Target, F-type ATPase subunit delta from a Candidatus Kaiserbacteria bacterium: MATVEQLARRYAHAISHVSNEARVDDSSLVKNLVAHLKQNGRLKLLPHIARELENESARAQARAPKLEVAREEDKESAIKELHKKNVFETKVTVNRTLIRGWRVRTNNTLIDNSAKHSLVELYRNIIH

Starting design, a 64-residue minibinder: MSEKLKMAKEAFNDAVRSIRAFVEREKKNGGDPKKTKKTLDEMLSELFDILDIIIELEDLEEEQ

Modelled complex:
Amino acid sequence: MATVEQLARRYAHAISHVSNEARVDDSSLVKNLVAHLKQNGRLKLLPHIARELENESARAQARAPKLEVAREEDKESAIKELHKKNVFETKVTVNRTLIRGWRVRTNNTLIDNSAKHSLVELYRNIIH
Amino acid sequence: MSEKLKMAKEAFNDAVRSIRAFVEREKKNGGDPKKTKKTLDEMLSELFDILDIIIELEDLEEEQ
Repeated sequence: MATVEQLARRYAHAISHVSNEARVDDSSLVKNLVAHLKQNGRLKLLPHIARELENESARAQARAPKLEVAREEDKESAIKELHKKNVFETKVTVNRTLIRGWRVRTNNTLIDNSAKHSLVELYRNIIH
Repeated sequence: MSEKLKMAKEAFNDAVRSIRAFVEREKKNGGDPKKTKKTLDEMLSELFDILDIIIELEDLEEEQ
């Protein structure tokens, strides 16, 4: 038998999936969830479901692509390049140590198109 | 049991796609808000009924 926390995670996963894939407004989704839980005598799960939804939002925000640009003026160019690569909704920060250009980190990749990276690679090739 | 769980998950995903298609059609055509809300409530109620079936089937597999 599933624990209260396991049940809450299953409902939270389903709600997040429906919100993203069906594009239903959250108000309608929550209203119908509450009605469903009440009808089935599971309304006590609601605080647990809410906590799991907050946890999922925090994890999704932590997994968002992280774009670093060398300068503010590089921001729009970097975003346009990432859109060509199907990377959207990046968390953007400025890192002047890149000198020029940008780099992006996702869950499992790093794409570094900065002048800093180019200079470091040149230096390594010189000194061995 | 595995086959029943697979079928229930497919029914859930089909319901999600149906809701998405409905929502997109109503945005494009601008239907009656009252009818739109009623239909959406019915689709979501069915969706959650399917979810409870999936949860029950998952619990049965975990007991094995």

The site is mostly helical. The target offers nonpolar surface at L7, Y11, A14, V18, L29 and L33, polar groups at H17, E21, S28, N32 and H36, and positive charges at R10, K31 and R42, with a loop carrying R23 and V24. The binder meets it with helices 1 and 2.

All structures and binding effects here are inferred by computation, not observed. Each mutant is compared with the parent, the best design so far.

## Mutant 1

With R to M at position 20 and E to G at position 58 introduced, predicted affinity falls sharply. The mutant has no reliable docked arrangement. In the parent, binder R20 hydrogen-bonds to the backbone of target E21, and binder E58 forms a salt bridge with target R10. Neither new side chain can do the same, and glycine may also loosen helix 2. The parent stays.

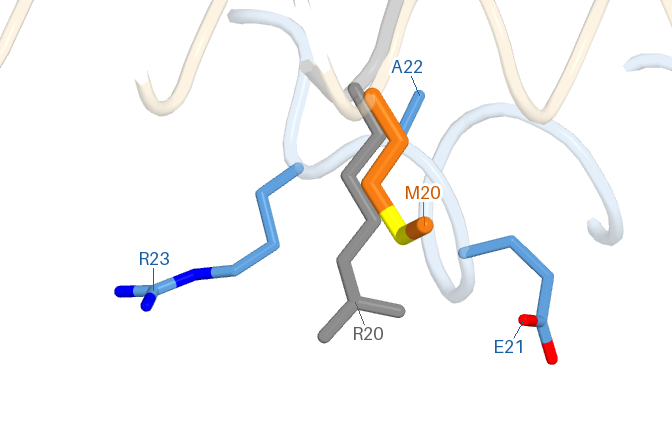
R to M at binder position 20 near target E21, A22 and R23, with the old side chain gray, the new one orange and target residues blue. The close-ups each come from a single predicted structure, whose polar contacts are dashed; the text goes by what most predictions agree on, which may be fewer bonds.

## Mutant 2

On this prediction, N to E at position 13 and L to F at position 51 would make binding stronger. Binder N13 only grazes target H17, whereas the longer E13 lies against it and forms a hydrogen bond. Binder F51 keeps leucine's contacts with target Y11 and A14, and its broad ring also reaches R10. Either could explain the gain, and both pass into the new parent.

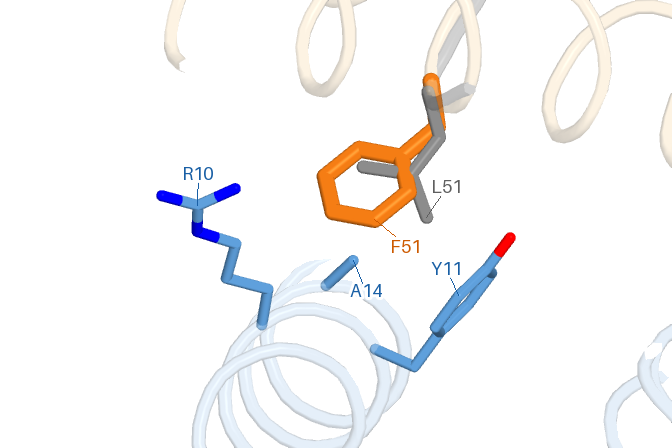
L to F at binder position 51, with target R10, Y11 and A14.

## Mutant 3

V to L at position 23 with E to Q at position 58 seems not to matter for predicted binding. Binder L23 reaches target V24, where valine only skims the neighboring loop. Binder position 58 has little contact with target R10 in either this parent or the mutant, which may be why its charge can go. Neither replacement is kept.

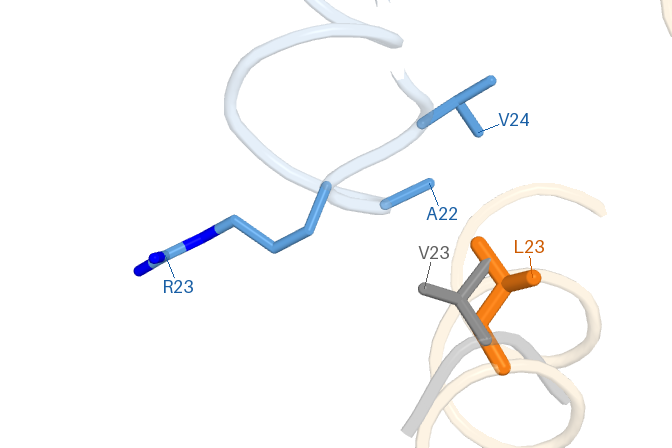
V to L at binder position 23, with target A22, R23 and V24.

## Mutant 4

With E to D at position 13 and D to E at position 52, computed affinity drops. Both keep their charge but change their reach. The shorter binder D13 loses the hydrogen bond to target H17. The longer binder E52 still engages target Y11 and R42 but lets go of H36. Even conservative replacements can misplace a polar group, and the parent stands.

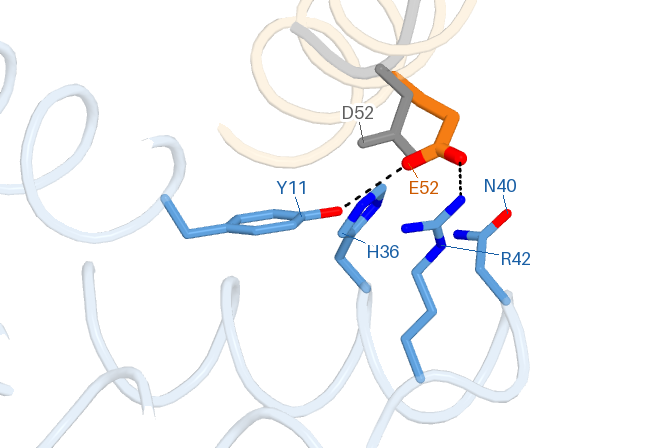
D to E at binder position 52, with target Y11, H36, N40 and R42.

## Mutant 5

R to E at position 20 and E to Q at position 62 are predicted to weaken binding. Binder R20 sits near target R23, so reversing its charge might look attractive, but glutamate cannot donate the hydrogen bond to the backbone of target E21. Binder Q62 also gives up a salt bridge with target R10, and binder F12 and V16 lose packing. The pair is dropped.

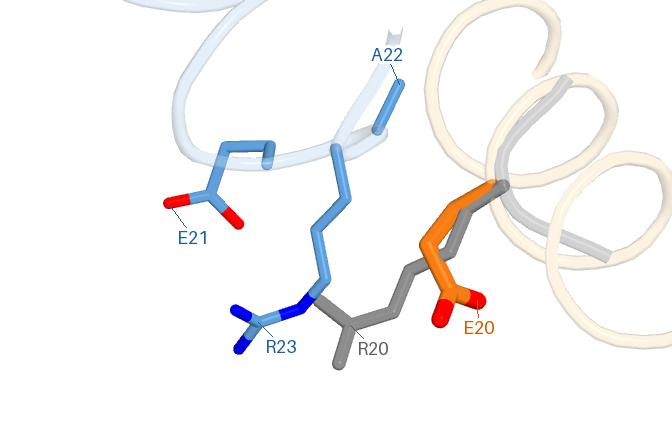
R to E at binder position 20, with target E21, A22 and R23.

## Mutant 6

D to H at position 49 with F to D at position 51 seems to hurt predicted binding severely. No trustworthy complex emerges. In the parent, binder D49 hardly meets target H36, while binder F51 covers target R10, Y11 and A14. Putting a small charged group on that largely nonpolar patch is the likelier cause. The parent is unchanged.

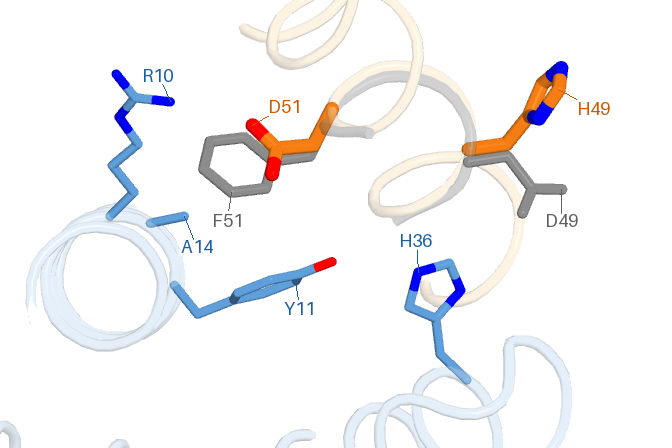
F to D at binder position 51 and D to H at position 49, laid onto the parent's pose, with target R10, Y11, A14 and H36.

## Mutant 7

Once I to V at position 19 and L to R at position 44 are introduced, modelled affinity falls steeply. The binder's placement becomes uncertain. In the parent, binder I19 rests on target A22, and binder L44 on target L29 and N32. Valine has less reach, and arginine would bring a charge into a spot where shedding water is probably costly. Both are discarded.

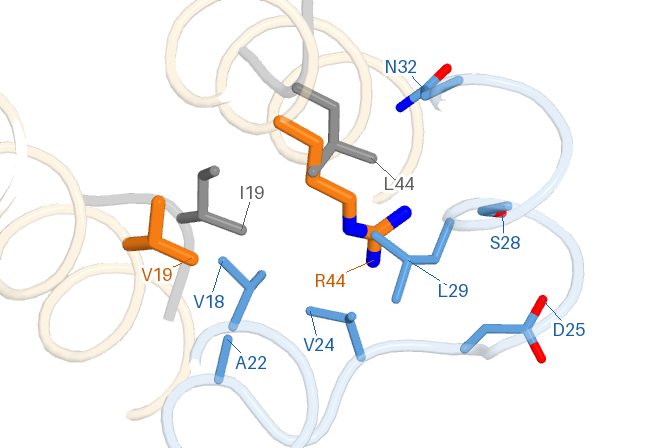
L to R at binder position 44 and I to V at position 19, with target V18, A22, V24, D25, S28, L29 and N32.

## Mutant 8

By this prediction, K to Q at position 37 and D to N at position 49 would strengthen binding. Binder K37 has no lasting contact, whereas Q37 hydrogen-bonds to target S28. Binder N49, like the aspartate, only brushes target H36. Binder D41 also gains a salt bridge with target K31, perhaps helped by removal of the nearby positive charge, and binder L44 picks up target S28. The contacts point to position 37, but the pair is tested together. This mutant becomes the parent.

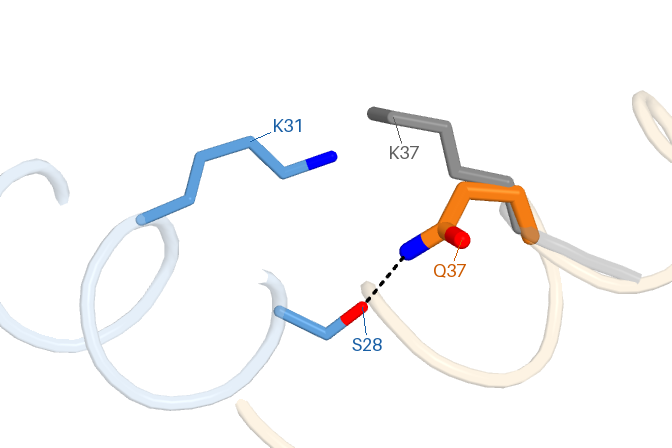
K to Q at binder position 37, with target S28 and K31.

## Mutant 9

L to F at position 40 with L to V at position 47 appears to harm modelled binding. Binder F40 keeps target V24 and adds S28, but binder Q37 loses its hydrogen bond to that serine, possibly through crowding. The shorter binder V47 nearly loses target V18, and binder F12 leaves it too. Uncovering this valine may be costly. The parent stays.

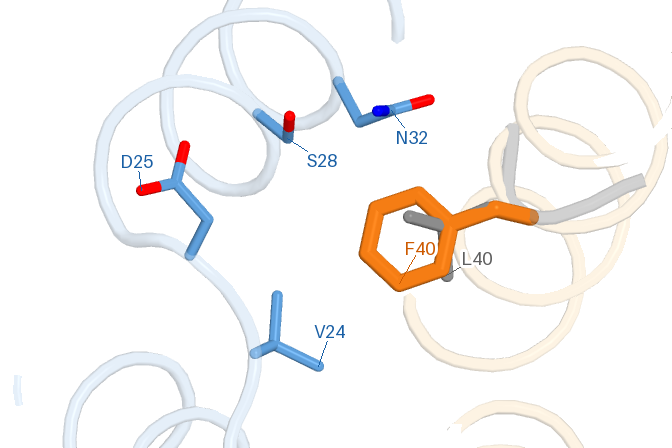
L to F at binder position 40, with target V24, D25, S28 and N32.

## Mutant 10

With D to N at position 41 and S to A at position 45, predicted affinity holds about steady. Binder N41 preserves the hydrogen bond and packing with target N32 but loses the salt bridge to K31, suggesting that the bridge adds little. Binder A45 gives up only serine's faint touch on target N32. Neither is carried forward.

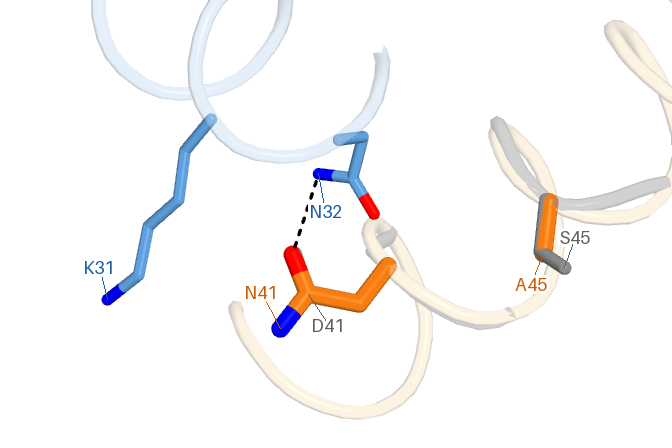
D to N at binder position 41 and S to A at position 45, with target K31 and N32.

## Mutant 11

The prediction is that E to D at position 13 and V to A at position 23 would make binding weaker. Binder D13 again falls short of target H17, while binder A23 loses only marginal loop contact. Binder F12 and L44 also shed some packing. Since mutant 4 shares D13 and also declines, glutamate's length probably matters. The parent is retained.

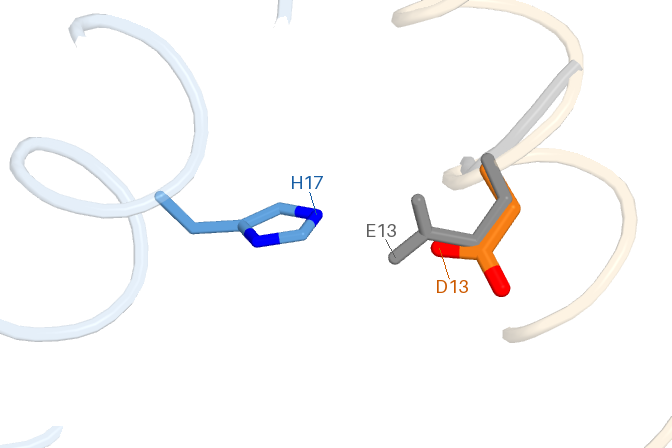
E to D at binder position 13, with target H17.

## Mutant 12

F to H at position 12 with I to V at position 55 looks harmful to predicted binding. Binder F12 lies against target V18, but the more polar H12 merely grazes target H17. Binder V55, a carbon smaller than isoleucine, keeps target L7 and loses Y11. Both thin the nonpolar contact, and neither is kept.

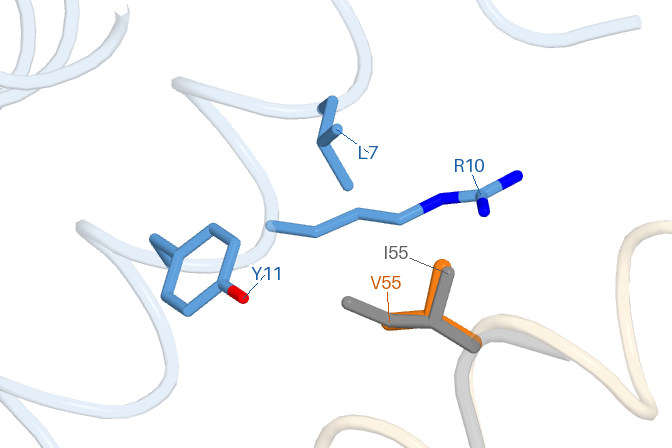
I to V at binder position 55, with target L7, R10 and Y11.

## Mutant 13

After D to S at position 52 and E to A at position 62, computed affinity is essentially level. Binder S52 keeps a hydrogen bond to target H36 but loses Y11 and the salt bridge with R42. Binder A62 loses the bridge to target R10. These charge pairs may be worth little because water competes for them. By inference, position 20 is the likelier cause of mutant 5's decline. The parent remains.

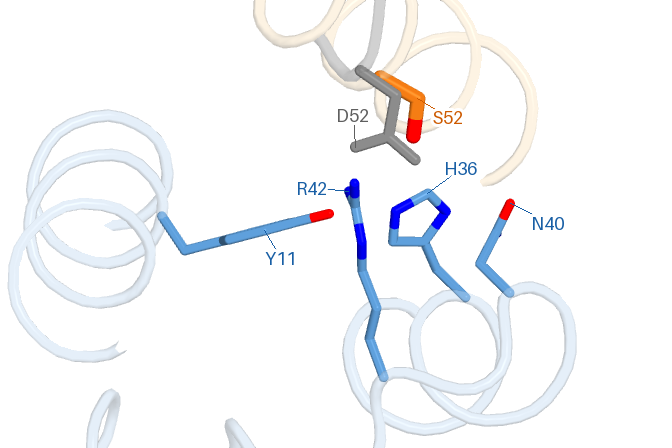
D to S at binder position 52, with target Y11, H36, N40 and R42.

## Mutant 14

As modelled, F to R at position 51 and D to Y at position 52 would make binding far weaker. No dependable binding geometry is found. Arginine replaces the binder ring covering target Y11 and A14 and would bring a positive charge near target R10. Tyrosine may be too bulky where binder D52 meets target Y11, H36 and R42. Both are set aside.

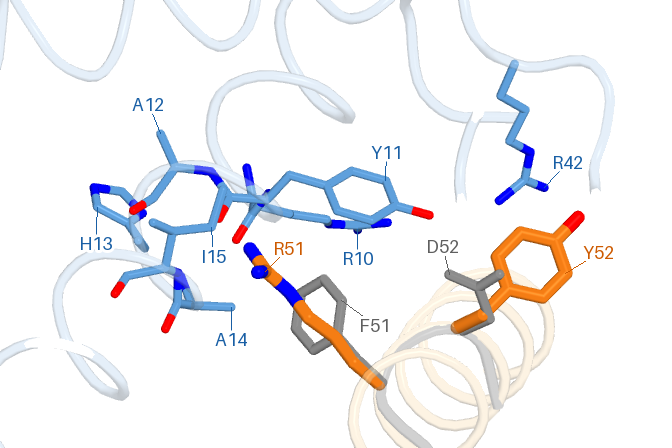
D to Y at binder position 52 and F to R at position 51, laid onto the parent's pose, with target R10, Y11, A12, H13, A14, I15 and R42.

## Mutant 15

R to E at position 20 with Q to T at position 37 seems to cost the binder predicted affinity. Binder E20 still touches target A22 but again lacks the hydrogen bond to the backbone of E21. The shorter binder T37 loses the bond to target S28 and only skims K31. Either loss could contribute, and the parent stands.

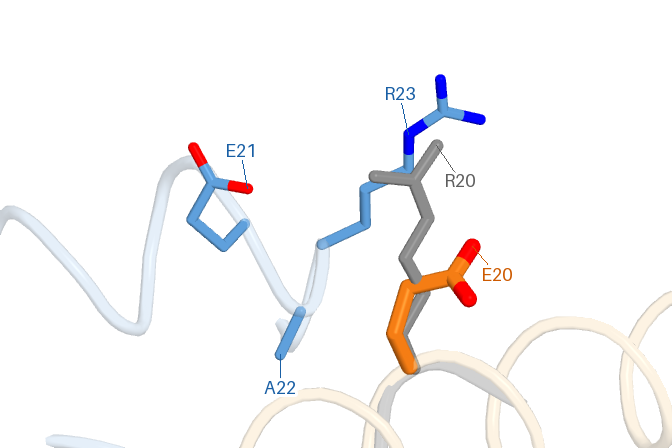
R to E at binder position 20, with target E21, A22 and R23.

## Mutant 16

With F to L at position 12 and I to T at position 55 in place, expected affinity falls a long way. Binder L12 no longer holds target V18. Binder T55, smaller and more polar than isoleucine, loses target Y11 and scarcely reaches L7. Together with mutant 12, this suggests that at least one of these positions needs its nonpolar bulk. Neither replacement survives.

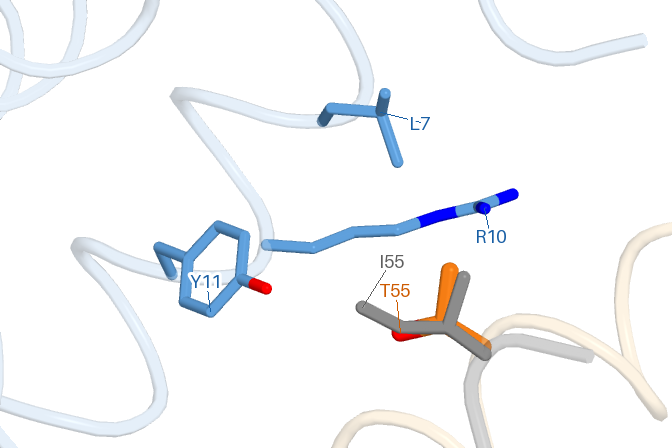
I to T at binder position 55, with target L7, R10 and Y11.

## Mutant 17

On this prediction, E to L at position 3 and D to N at position 41 would leave binding much the same. Binder position 3 stays clear of the target with either side chain. Binder N41 again holds target N32 without the bridge to K31, supporting the view that this charge is optional. The parent is unchanged.

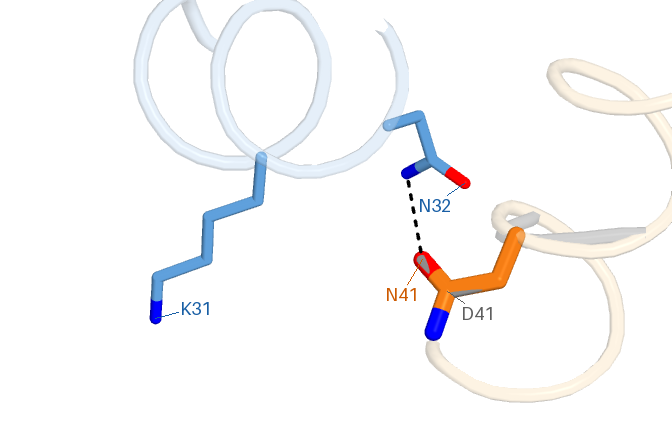
D to N at binder position 41, with target K31 and N32.

## Mutant 18

V to T at position 16 with E to S at position 42 seems to have little bearing on modelled binding. Threonine has much the same branched shape as valine, and binder T16 keeps the contacts with target E21 and A22. Binder position 42 has no persistent target contact before or after. Neither is adopted.

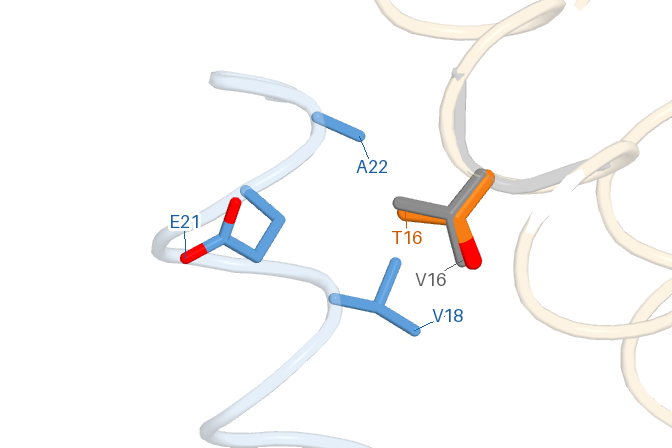
V to T at binder position 16, with target V18, E21 and A22.

## Mutant 19

With V to I at position 16 and R to V at position 20 introduced, predicted affinity declines. The larger binder I16 keeps target E21 but trades A22 for V18, and binder I19 also loses target A22. Binder V20 touches that alanine but gives up the backbone hydrogen bond to target E21 and the packing against R23. The parent stays.

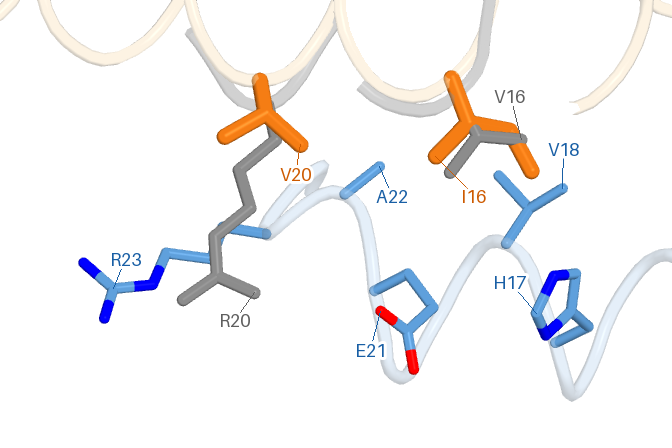
V to I at binder position 16 and R to V at position 20, with target H17, V18, E21, A22 and R23.

## The resulting design

Mutant 8 is the best overall, with a confidently modelled interface and stronger predicted binding than the start. It carries N to E at position 13, K to Q at position 37, D to N at position 49 and L to F at position 51.

Final sequence: MSEKLKMAKEAFEDAVRSIRAFVEREKKNGGDPKKTQKTLDEMLSELFNIFDIIIELEDLEEEQ

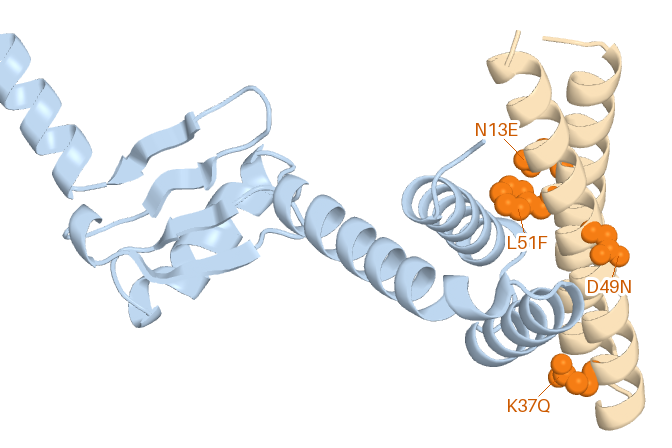
The whole final complex, with the target pale blue, the binder pale orange and side chains that differ from the start as orange spheres.

## What this target wants

The predictions favor a full nonpolar face on the binder: F51 over target Y11 and A14, I55 against target L7 and Y11, F12 and L47 on target V18, and L44 on target L29. Binder F48, lying across target L29, L33 and H36, looks central but is never varied. Because replacements come in pairs, each position's share remains an inference.

Around that face, they favor polar side chains with enough reach: binder E13 for target H17, Q37 for target S28, and R20 for the backbone of target E21. Binder position 41 accepts D or N against target N32, position 52 accepts D or S against target H36, and position 16 accepts V or T. The salt bridges from binder positions 41, 52 and 62 appear dispensable.

The predictions argue against charge at binder positions 44 and 51, smaller or more polar residues at 12, 47 and 55, shortening E13, and replacing R20, even though it sits near a like charge.